The surface this nanobody covers is mostly helical, with leucines and methionines lying beside acidic side chains. It belongs to a CheX-like chemotaxis phosphatase domain protein from Planctomycetota.

Target: MAPDSMMENIALDIAESTKILFETMVMLDLQHTASFLTDDNHIKTDIIGMVSFTGKYYGVIALFCSQKFSLKIASNLLMTEVTQLTMEVKDAIGEIAKMIADTVRMKISAYYGDMHLSVPVVITGGSISITAINDYPAISDATLSCFSSDPWLIMPFTSHNEKFNIGLLLKESNK

Starting nanobody: EVQLVESGGGVVQPGGSLRLSCVASRIDVSNYAMAWYRQTPGNQRDWLATILSSGNPSYADSVKGRFTVSRDNAKNTVYLQMNSLRPEDTALYYCRDLYKDYWGQGTLVTVSS

Co-folded model of the target and the binder:
Amino acid sequence: MAPDSMMENIALDIAESTKILFETMVMLDLQHTASFLTDDNHIKTDIIGMVSFTGKYYGVIALFCSQKFSLKIASNLLMTEVTQLTMEVKDAIGEIAKMIADTVRMKISAYYGDMHLSVPVVITGGSISITAINDYPAISDATLSCFSSDPWLIMPFTSHNEKFNIGLLLKESNK
Amino acid sequence: EVQLVESGGGVVQPGGSLRLSCVASRIDVSNYAMAWYRQTPGNQRDWLATILSSGNPSYADSVKGRFTVSRDNAKNTVYLQMNSLRPEDTALYYCRDLYKDYWGQGTLVTVSS
Repeated sequence: MAPDSMMENIALDIAESTKILFETMVMLDLQHTASFLTDDNHIKTDIIGMVSFTGKYYGVIALFCSQKFSLKIASNLLMTEVTQLTMEVKDAIGEIAKMIADTVRMKISAYYGDMHLSVPVVITGGSISITAINDYPAISDATLSCFSSDPWLIMPFTSHNEKFNIGLLLKESNK
Repeated sequence: EVQLVESGGGVVQPGGSLRLSCVASRIDVSNYAMAWYRQTPGNQRDWLATILSSGNPSYADSVKGRFTVSRDNAKNTVYLQMNSLRPEDTALYYCRDLYKDYWGQGTLVTVSS
């Protein structure tokens, strides 16, 4: 599914900023390809770095990558070889997710209003399913919709035959 | 725009210690990875240390065990504690915001033999 022109421009802006971030912070060259929308909430990946946000809109910004690529990210960011999926790797992935989330917040705040970002959450596993959860008891407004009802905007990247994605899920708060 | 201002450089004898400061404005250092570099005349800037927003540090082999990077988020400041200084540590020292790639103007450290 192709995004509309506004979402496509936002995706290109995020992708270009992500390339710059990786070149400067991680010393990796990224290539991005056409962004797309997907309704599929089941994401097969090894590692997710995730930041949620709230405001006039709520949603999720996520980095999805292989374990192999996560080790490369961590090794380059920490300037030392890291060969195991340790807390250092998760910390590095969380740092990147936070920086991407801050970049996305700055790029889209003119369209969607001010945003409050969560701390990053890093999820690891061999097969990961992300399901929108409508039963979190801390949500104070019963009109909040499940994230799964809106498509993910996926911004795909490659580096040295490794693939990873950035996903953005946005929903207007019903007020 | 972002400004980073290094201070604390000076002249010190071999074996001595110095603490460099990097005070930031228009960014919150608690949110960003920050790094220290140094440069000797005629050479490229050498990476010394990085501190992640989590507080997790990493160091170049040449300074590991002698230098410590830290930060004080209340003062919006990143520090480089340099111990057991050697003449080859003589350099202009810079802090860097890895996120936006901003650099300070540097502070000079001279280790006189």

Every structure and outcome here comes from calculation, and none from the bench. Residues are numbered sequentially along each chain, without an antibody numbering scheme. Each variant is built on the best design so far, called the reference, and compared with it.

Problem: The binder's Ser53, in CDR2, hydrogen-bonds to target Glu95, and its Arg96, in CDR3, to the backbone of target Thr24. What do p.Ser53Val and p.Arg96Lys do together?

Solution: The variant is a far poorer predicted binder and cannot be placed reliably on the target. Valine lacks a hydroxyl and lysine is shorter than arginine, so either edit could be responsible.

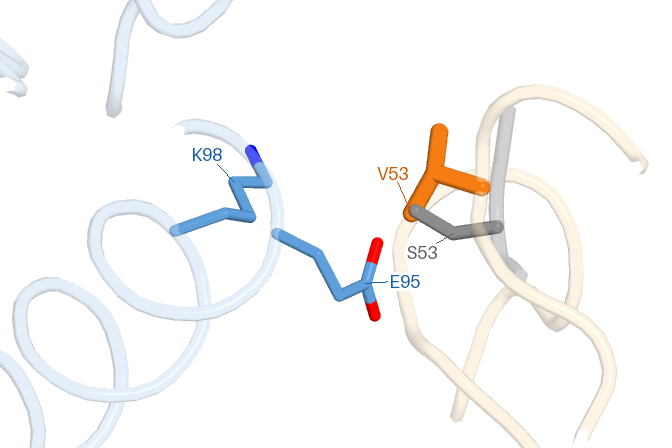
The binder's p.Ser53Val beside target Glu95 and Lys98, with the old side chain gray, the new one orange and target residues blue. Throughout, dashed lines are the polar contacts of just the one model drawn; the text follows the consensus of the predictions, so the two can differ.

Problem: Lys100 in the binder's CDR3 only grazes target Met106. How does p.Lys100Trp fare?

Solution: The calculation is about indifferent, so the reference stays. Tryptophan rests against Met106, while binder Tyr99 gains target Met25 but loses its hydrogen bond to Asp102. These changes may cancel.

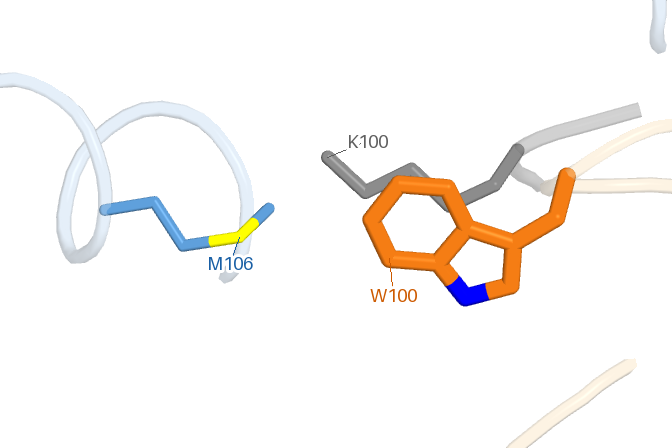
The edit p.Lys100Trp with target Met106.

Problem: Binder Asn56, in CDR2, hydrogen-bonds to target Asp91. Binder Tyr99 lies against target Leu21 and Met99 and hydrogen-bonds to Asp102 and Thr103. What follows from p.Asn56Thr with p.Tyr99Lys?

Solution: The predicted effect is positive, and both edits enter the reference. Threonine keeps the bond to Asp91 and nestles against it. Lysine lays its carbon chain along Leu21, Met25 and Met99 and forms a salt bridge with Asp102. Both look well matched, but their contributions cannot be separated.

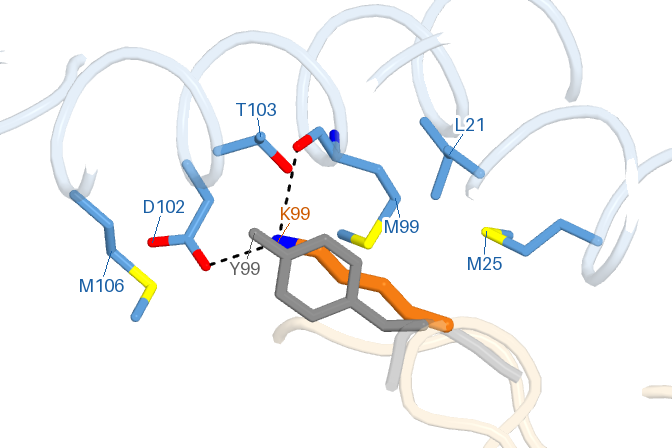
The edit p.Tyr99Lys among target Leu21, Met25, Met99, Asp102, Thr103 and Met106.

Problem: Ser58 in the binder's CDR2 touches target Leu78 and hydrogen-bonds to its backbone. What happens with p.Ser58Thr?

Solution: This variant scores far below the reference. Threonine still touches Leu78, but the hydrogen bond is gone. Its extra methyl group probably keeps the hydroxyl from lining up.

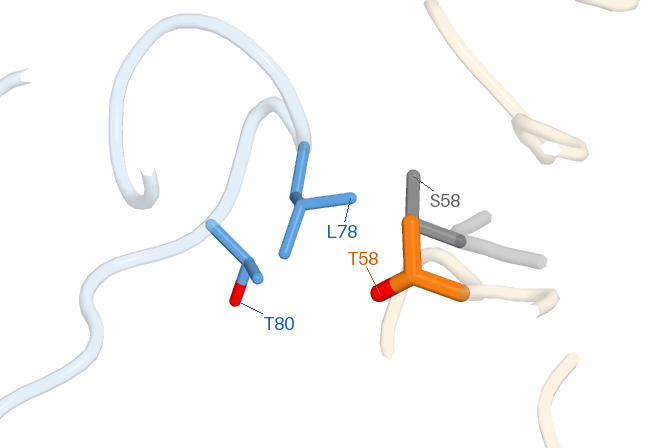
The edit p.Ser58Thr near target Leu78 and Thr80.

Problem: In the binder's CDR3, Leu98 sits against target Met25, and Lys100 now has no consistent partner. What about p.Leu98Tyr with p.Lys100Leu?

Solution: The pair is strongly disfavored by the calculation. Tyrosine keeps the Met25 contact and leucine finds no lasting one, while binder Lys99 leaves target Leu21 and Met25. The larger ring may displace the loop, though neither edit is tested alone.

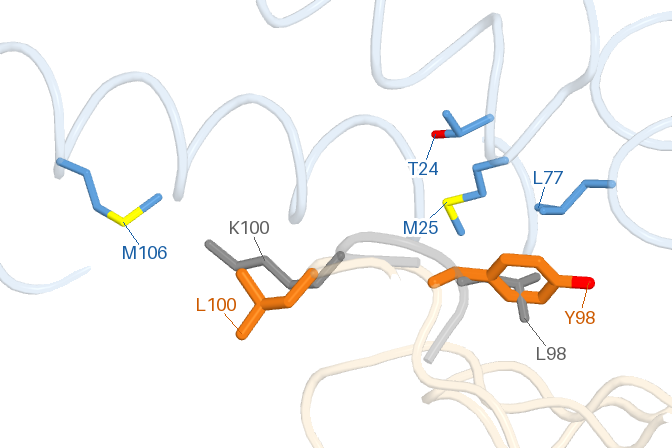
The edits p.Leu98Tyr and p.Lys100Leu with target Thr24, Met25, Leu77 and Met106.

Problem: Binder Thr56 hydrogen-bonds to target Asp91, and binder Lys99 pairs its hydrophobic contacts with a salt bridge to target Asp102. Where do p.Thr56Tyr and p.Lys99Leu lead?

Solution: The predicted effect is large and negative. Tyrosine trades Asp91 for Leu78 and a hydrogen bond to Glu88. Leucine keeps Leu21, Met25 and Met99 but cannot form the salt bridge. Losing either acidic partner might contribute.

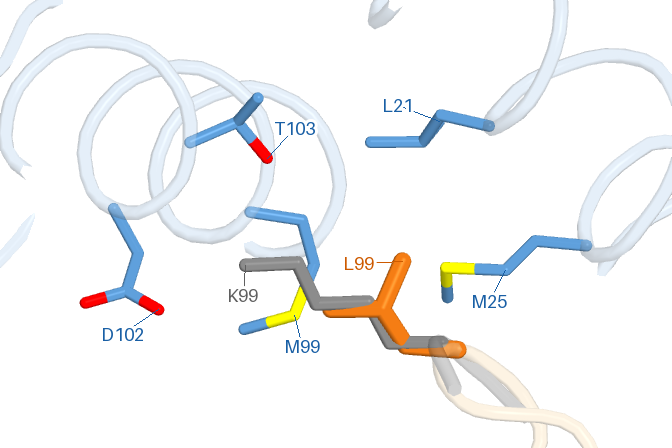
The edit p.Lys99Leu among target Leu21, Met25, Met99, Asp102 and Thr103.

Problem: Binder Lys100 still makes no lasting contact with the target. How does p.Lys100Phe compare?

Solution: It gives a better predicted binder and is carried forward. Phenylalanine merely brushes target Met106, and binder Lys99 loses touch with Met25, so the contacts do not explain the gain.

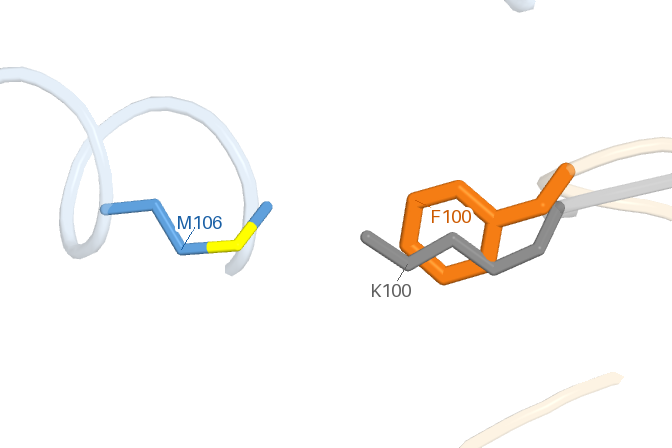
The edit p.Lys100Phe with target Met106.

Problem: Tyr32 in the binder's CDR1 leans on target Met99 and, in this reference, hydrogen-bonds to Asp102. Binder Leu98 meets target Met25. What comes of p.Tyr32Leu with p.Leu98Trp?

Solution: The variant scores far below the reference, with no dependable binding arrangement. As with tyrosine earlier, a bulky ring at binder position 98 is a suspect, but the accompanying edit leaves that unproven.

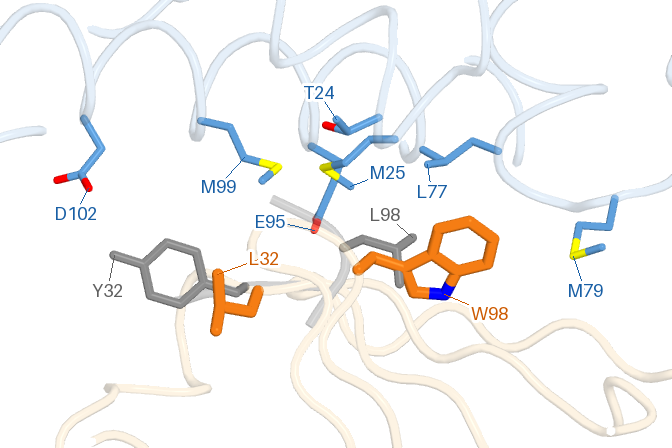
The edits p.Tyr32Leu and p.Leu98Trp with target residues including Met25, Met99 and Asp102.

Problem: Binder Ser53 hydrogen-bonds to target Glu95 and, here, to Lys98. What does p.Ser53Asp do?

Solution: The calculation strongly disfavors it. Aspartate keeps the backbone bond to Glu95 and forms a salt bridge with Lys98, but brings its negative charge close to Glu95. Binder Arg96 and Lys99 also lose hydrogen bonds to target Thr24 and Thr103, respectively. Repulsion and the loss of serine's hydroxyl likely outweigh the new bridge.

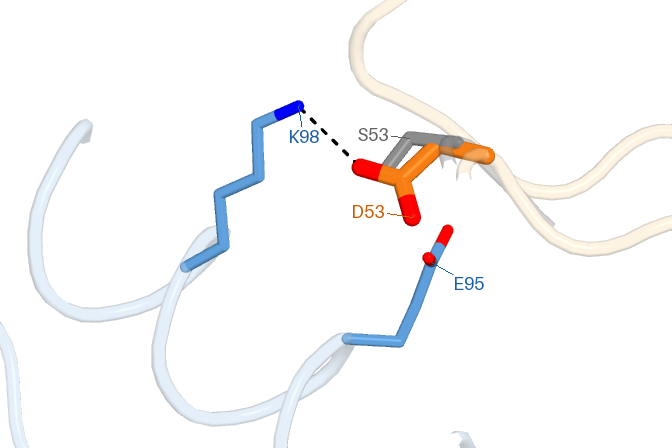
The edit p.Ser53Asp beside target Glu95 and Lys98.

Problem: Pro57 in the binder's CDR2 has no regular partner on the target. What is the effect of p.Pro57Lys?

Solution: The variant scores above the reference and replaces it. Lysine makes no lasting contact either, although binder Lys99 regains target Met25 and binder Tyr32 loses its bond to Asp102. A freer backbone or positive charge near an acidic surface might help, but the contacts offer no clear reason.

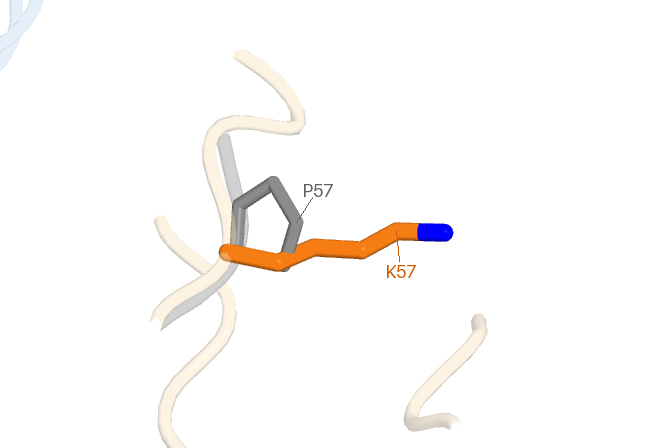
The edit p.Pro57Lys, with no target residue close enough to draw.

Problem: Binder Ser53 holds target Glu95 through both backbone and side chain. How does p.Ser53Met fare?

Solution: The result is a poorer predicted binder. Methionine keeps the backbone bond and lies against Glu95 and Lys98, while binder Ser54 and Thr56 add contact with target Asp91 and Glu88, respectively. This apparently cannot replace the hydroxyl's hydrogen bond.

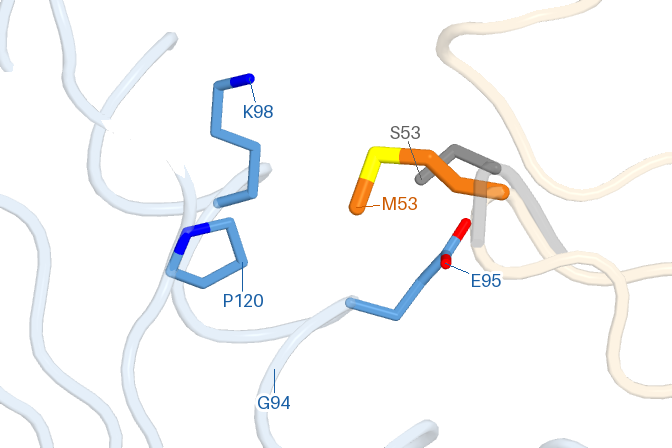
The edit p.Ser53Met with target Gly94, Glu95, Lys98 and Pro120.

Problem: Binder Thr56 and Ser58 hydrogen-bond to target Asp91 and the Leu78 backbone, respectively. What happens with p.Thr56Val and p.Ser58Glu?

Solution: The predicted effect is strongly negative. Both bonds vanish: valine only touches Asp91, and glutamate meets Thr80 while approaching the like-charged Glu88. Binder Lys99 also loses its Met25 contact and its bonds to target Met99 and Thr103. The missing hydroxyls and charge repulsion are plausible causes.

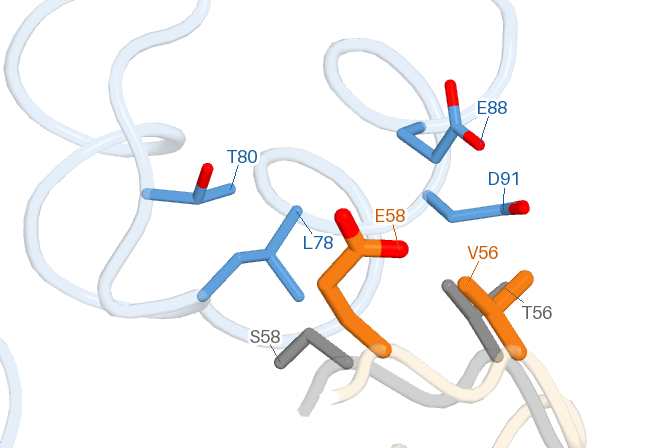
The edits p.Thr56Val and p.Ser58Glu with target Leu78, Thr80, Glu88 and Asp91.

Problem: Binder Lys99 lies along target Leu21, Met25 and Met99, bridges to Asp102, and hydrogen-bonds to Thr24, Thr103 and the Met99 backbone. What does p.Lys99Arg change?

Solution: The variant scores about level with the reference, which stays. Arginine retains the hydrophobic contacts and the Thr103 bond but drops the rest, suggesting that the salt bridge itself is dispensable.

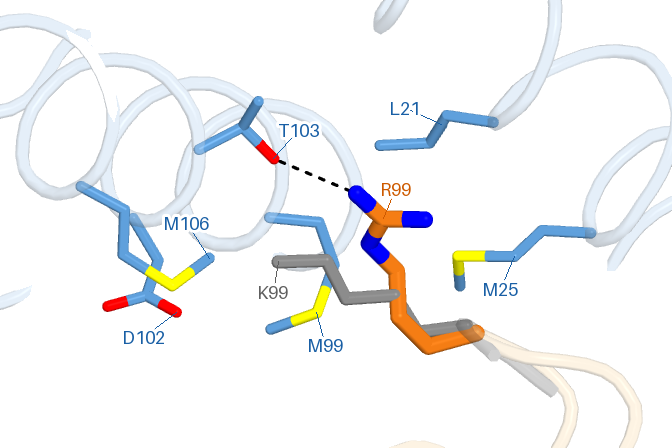
The edit p.Lys99Arg among target Leu21, Met25, Met99, Asp102, Thr103 and Met106.

Problem: Binder Tyr32 rests on target Met99. What follows from p.Tyr32Ala?

Solution: The predicted effect is roughly neutral, and the edit is not kept. Alanine only skims Glu95 and Met99, and binder Ala33 loses its backbone bond to Glu95. A new hydrogen bond from binder Asn31 to target Lys98 may compensate.

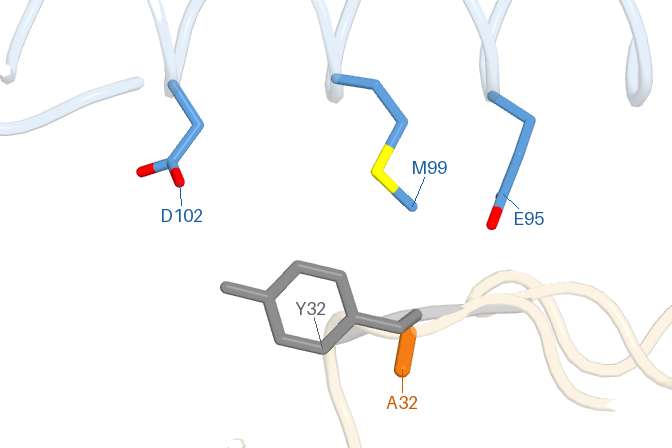
The edit p.Tyr32Ala near target Glu95, Met99 and Asp102.

Problem: Leu52 in the binder's CDR2 fits against target Leu77, Leu78, Asp91 and Glu95. How does p.Leu52Met compare?

Solution: It is a much poorer predicted binder. Methionine exchanges Asp91 for Ala92. CDR1 gains hydrogen bonds to target Lys98 and Asp102, but binder Lys99 loses Leu21, Met25 and its salt bridge. Leucine's branched shape may seat the whole nanobody better.

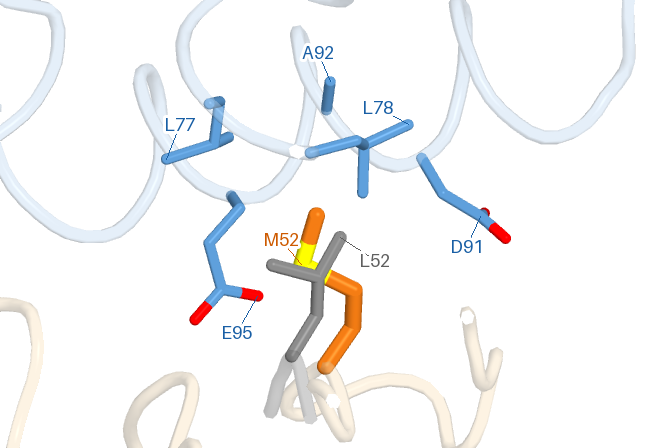
The edit p.Leu52Met among target Leu77, Leu78, Asp91, Ala92 and Glu95.

Problem: Thr50 in the binder's CDR2 lightly touches target Leu77, and binder Ser58 bonds to the target's Leu78 backbone. What do p.Thr50Met and p.Ser58Met do?

Solution: The calculation disfavors them by a wide margin. Met50 still only grazes Leu77, while Met58 touches Leu78 and Glu88 without the hydrogen bond. CDR1 gains contacts, but binder Leu52 loses target Leu77 and Leu78, and Lys99 loses Leu21. The added bulk may pry the surfaces apart.

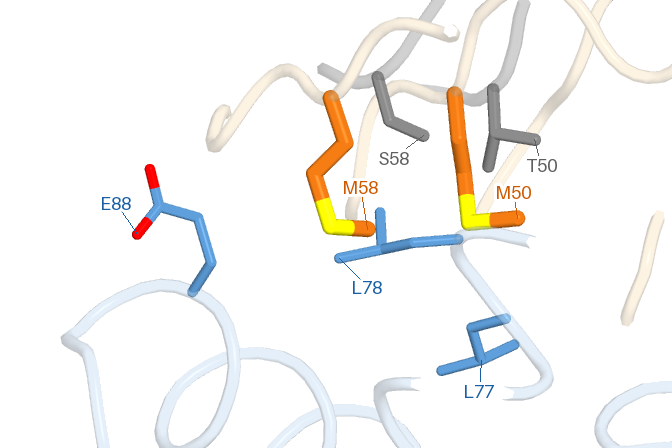
The edits p.Thr50Met and p.Ser58Met with target Leu77, Leu78 and Glu88.

The best design overall carries p.Asn56Thr, p.Pro57Lys, p.Tyr99Lys and p.Lys100Phe. It is a far better predicted binder than the start, with a confidently modelled interface.

Final nanobody: EVQLVESGGGVVQPGGSLRLSCVASRIDVSNYAMAWYRQTPGNQRDWLATILSSGTKSYADSVKGRFTVSRDNAKNTVYLQMNSLRPEDTALYYCRDLKFDYWGQGTLVTVSS

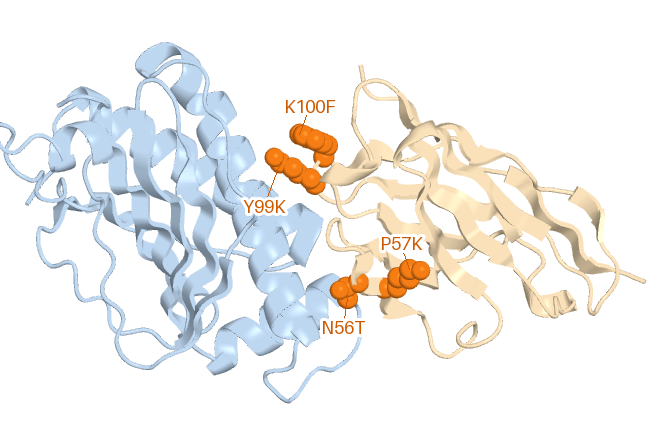
The final complex, with the target pale blue, the binder pale orange and side chains that differ from the start as orange spheres.

The predictions for this target favor a CDR2 with small hydroxyl side chains around a leucine: binder Ser53 for target Glu95, Thr56 for Asp91, Ser58 for the Leu78 backbone, and Leu52 against Leu77 and Leu78. The evidence is clearest at 52, 53 and 58, where single edits score lower.

In CDR3, they favor a long, positively charged side chain at binder position 99, lysine or arginine, running past target Leu21, Met25 and Met99 to Thr103. Binder Arg96 at target Thr24 and Leu98 at Met25 seem worth keeping, though they change only in paired edits. Binder Lys57 and Phe100 are favored despite little direct contact, and the ring of Tyr32 appears optional.

The calculations argue against acidic side chains near target Glu88 or Glu95, against anything larger than serine at binder positions 53 and 58, and, less firmly, against aromatic rings at 98.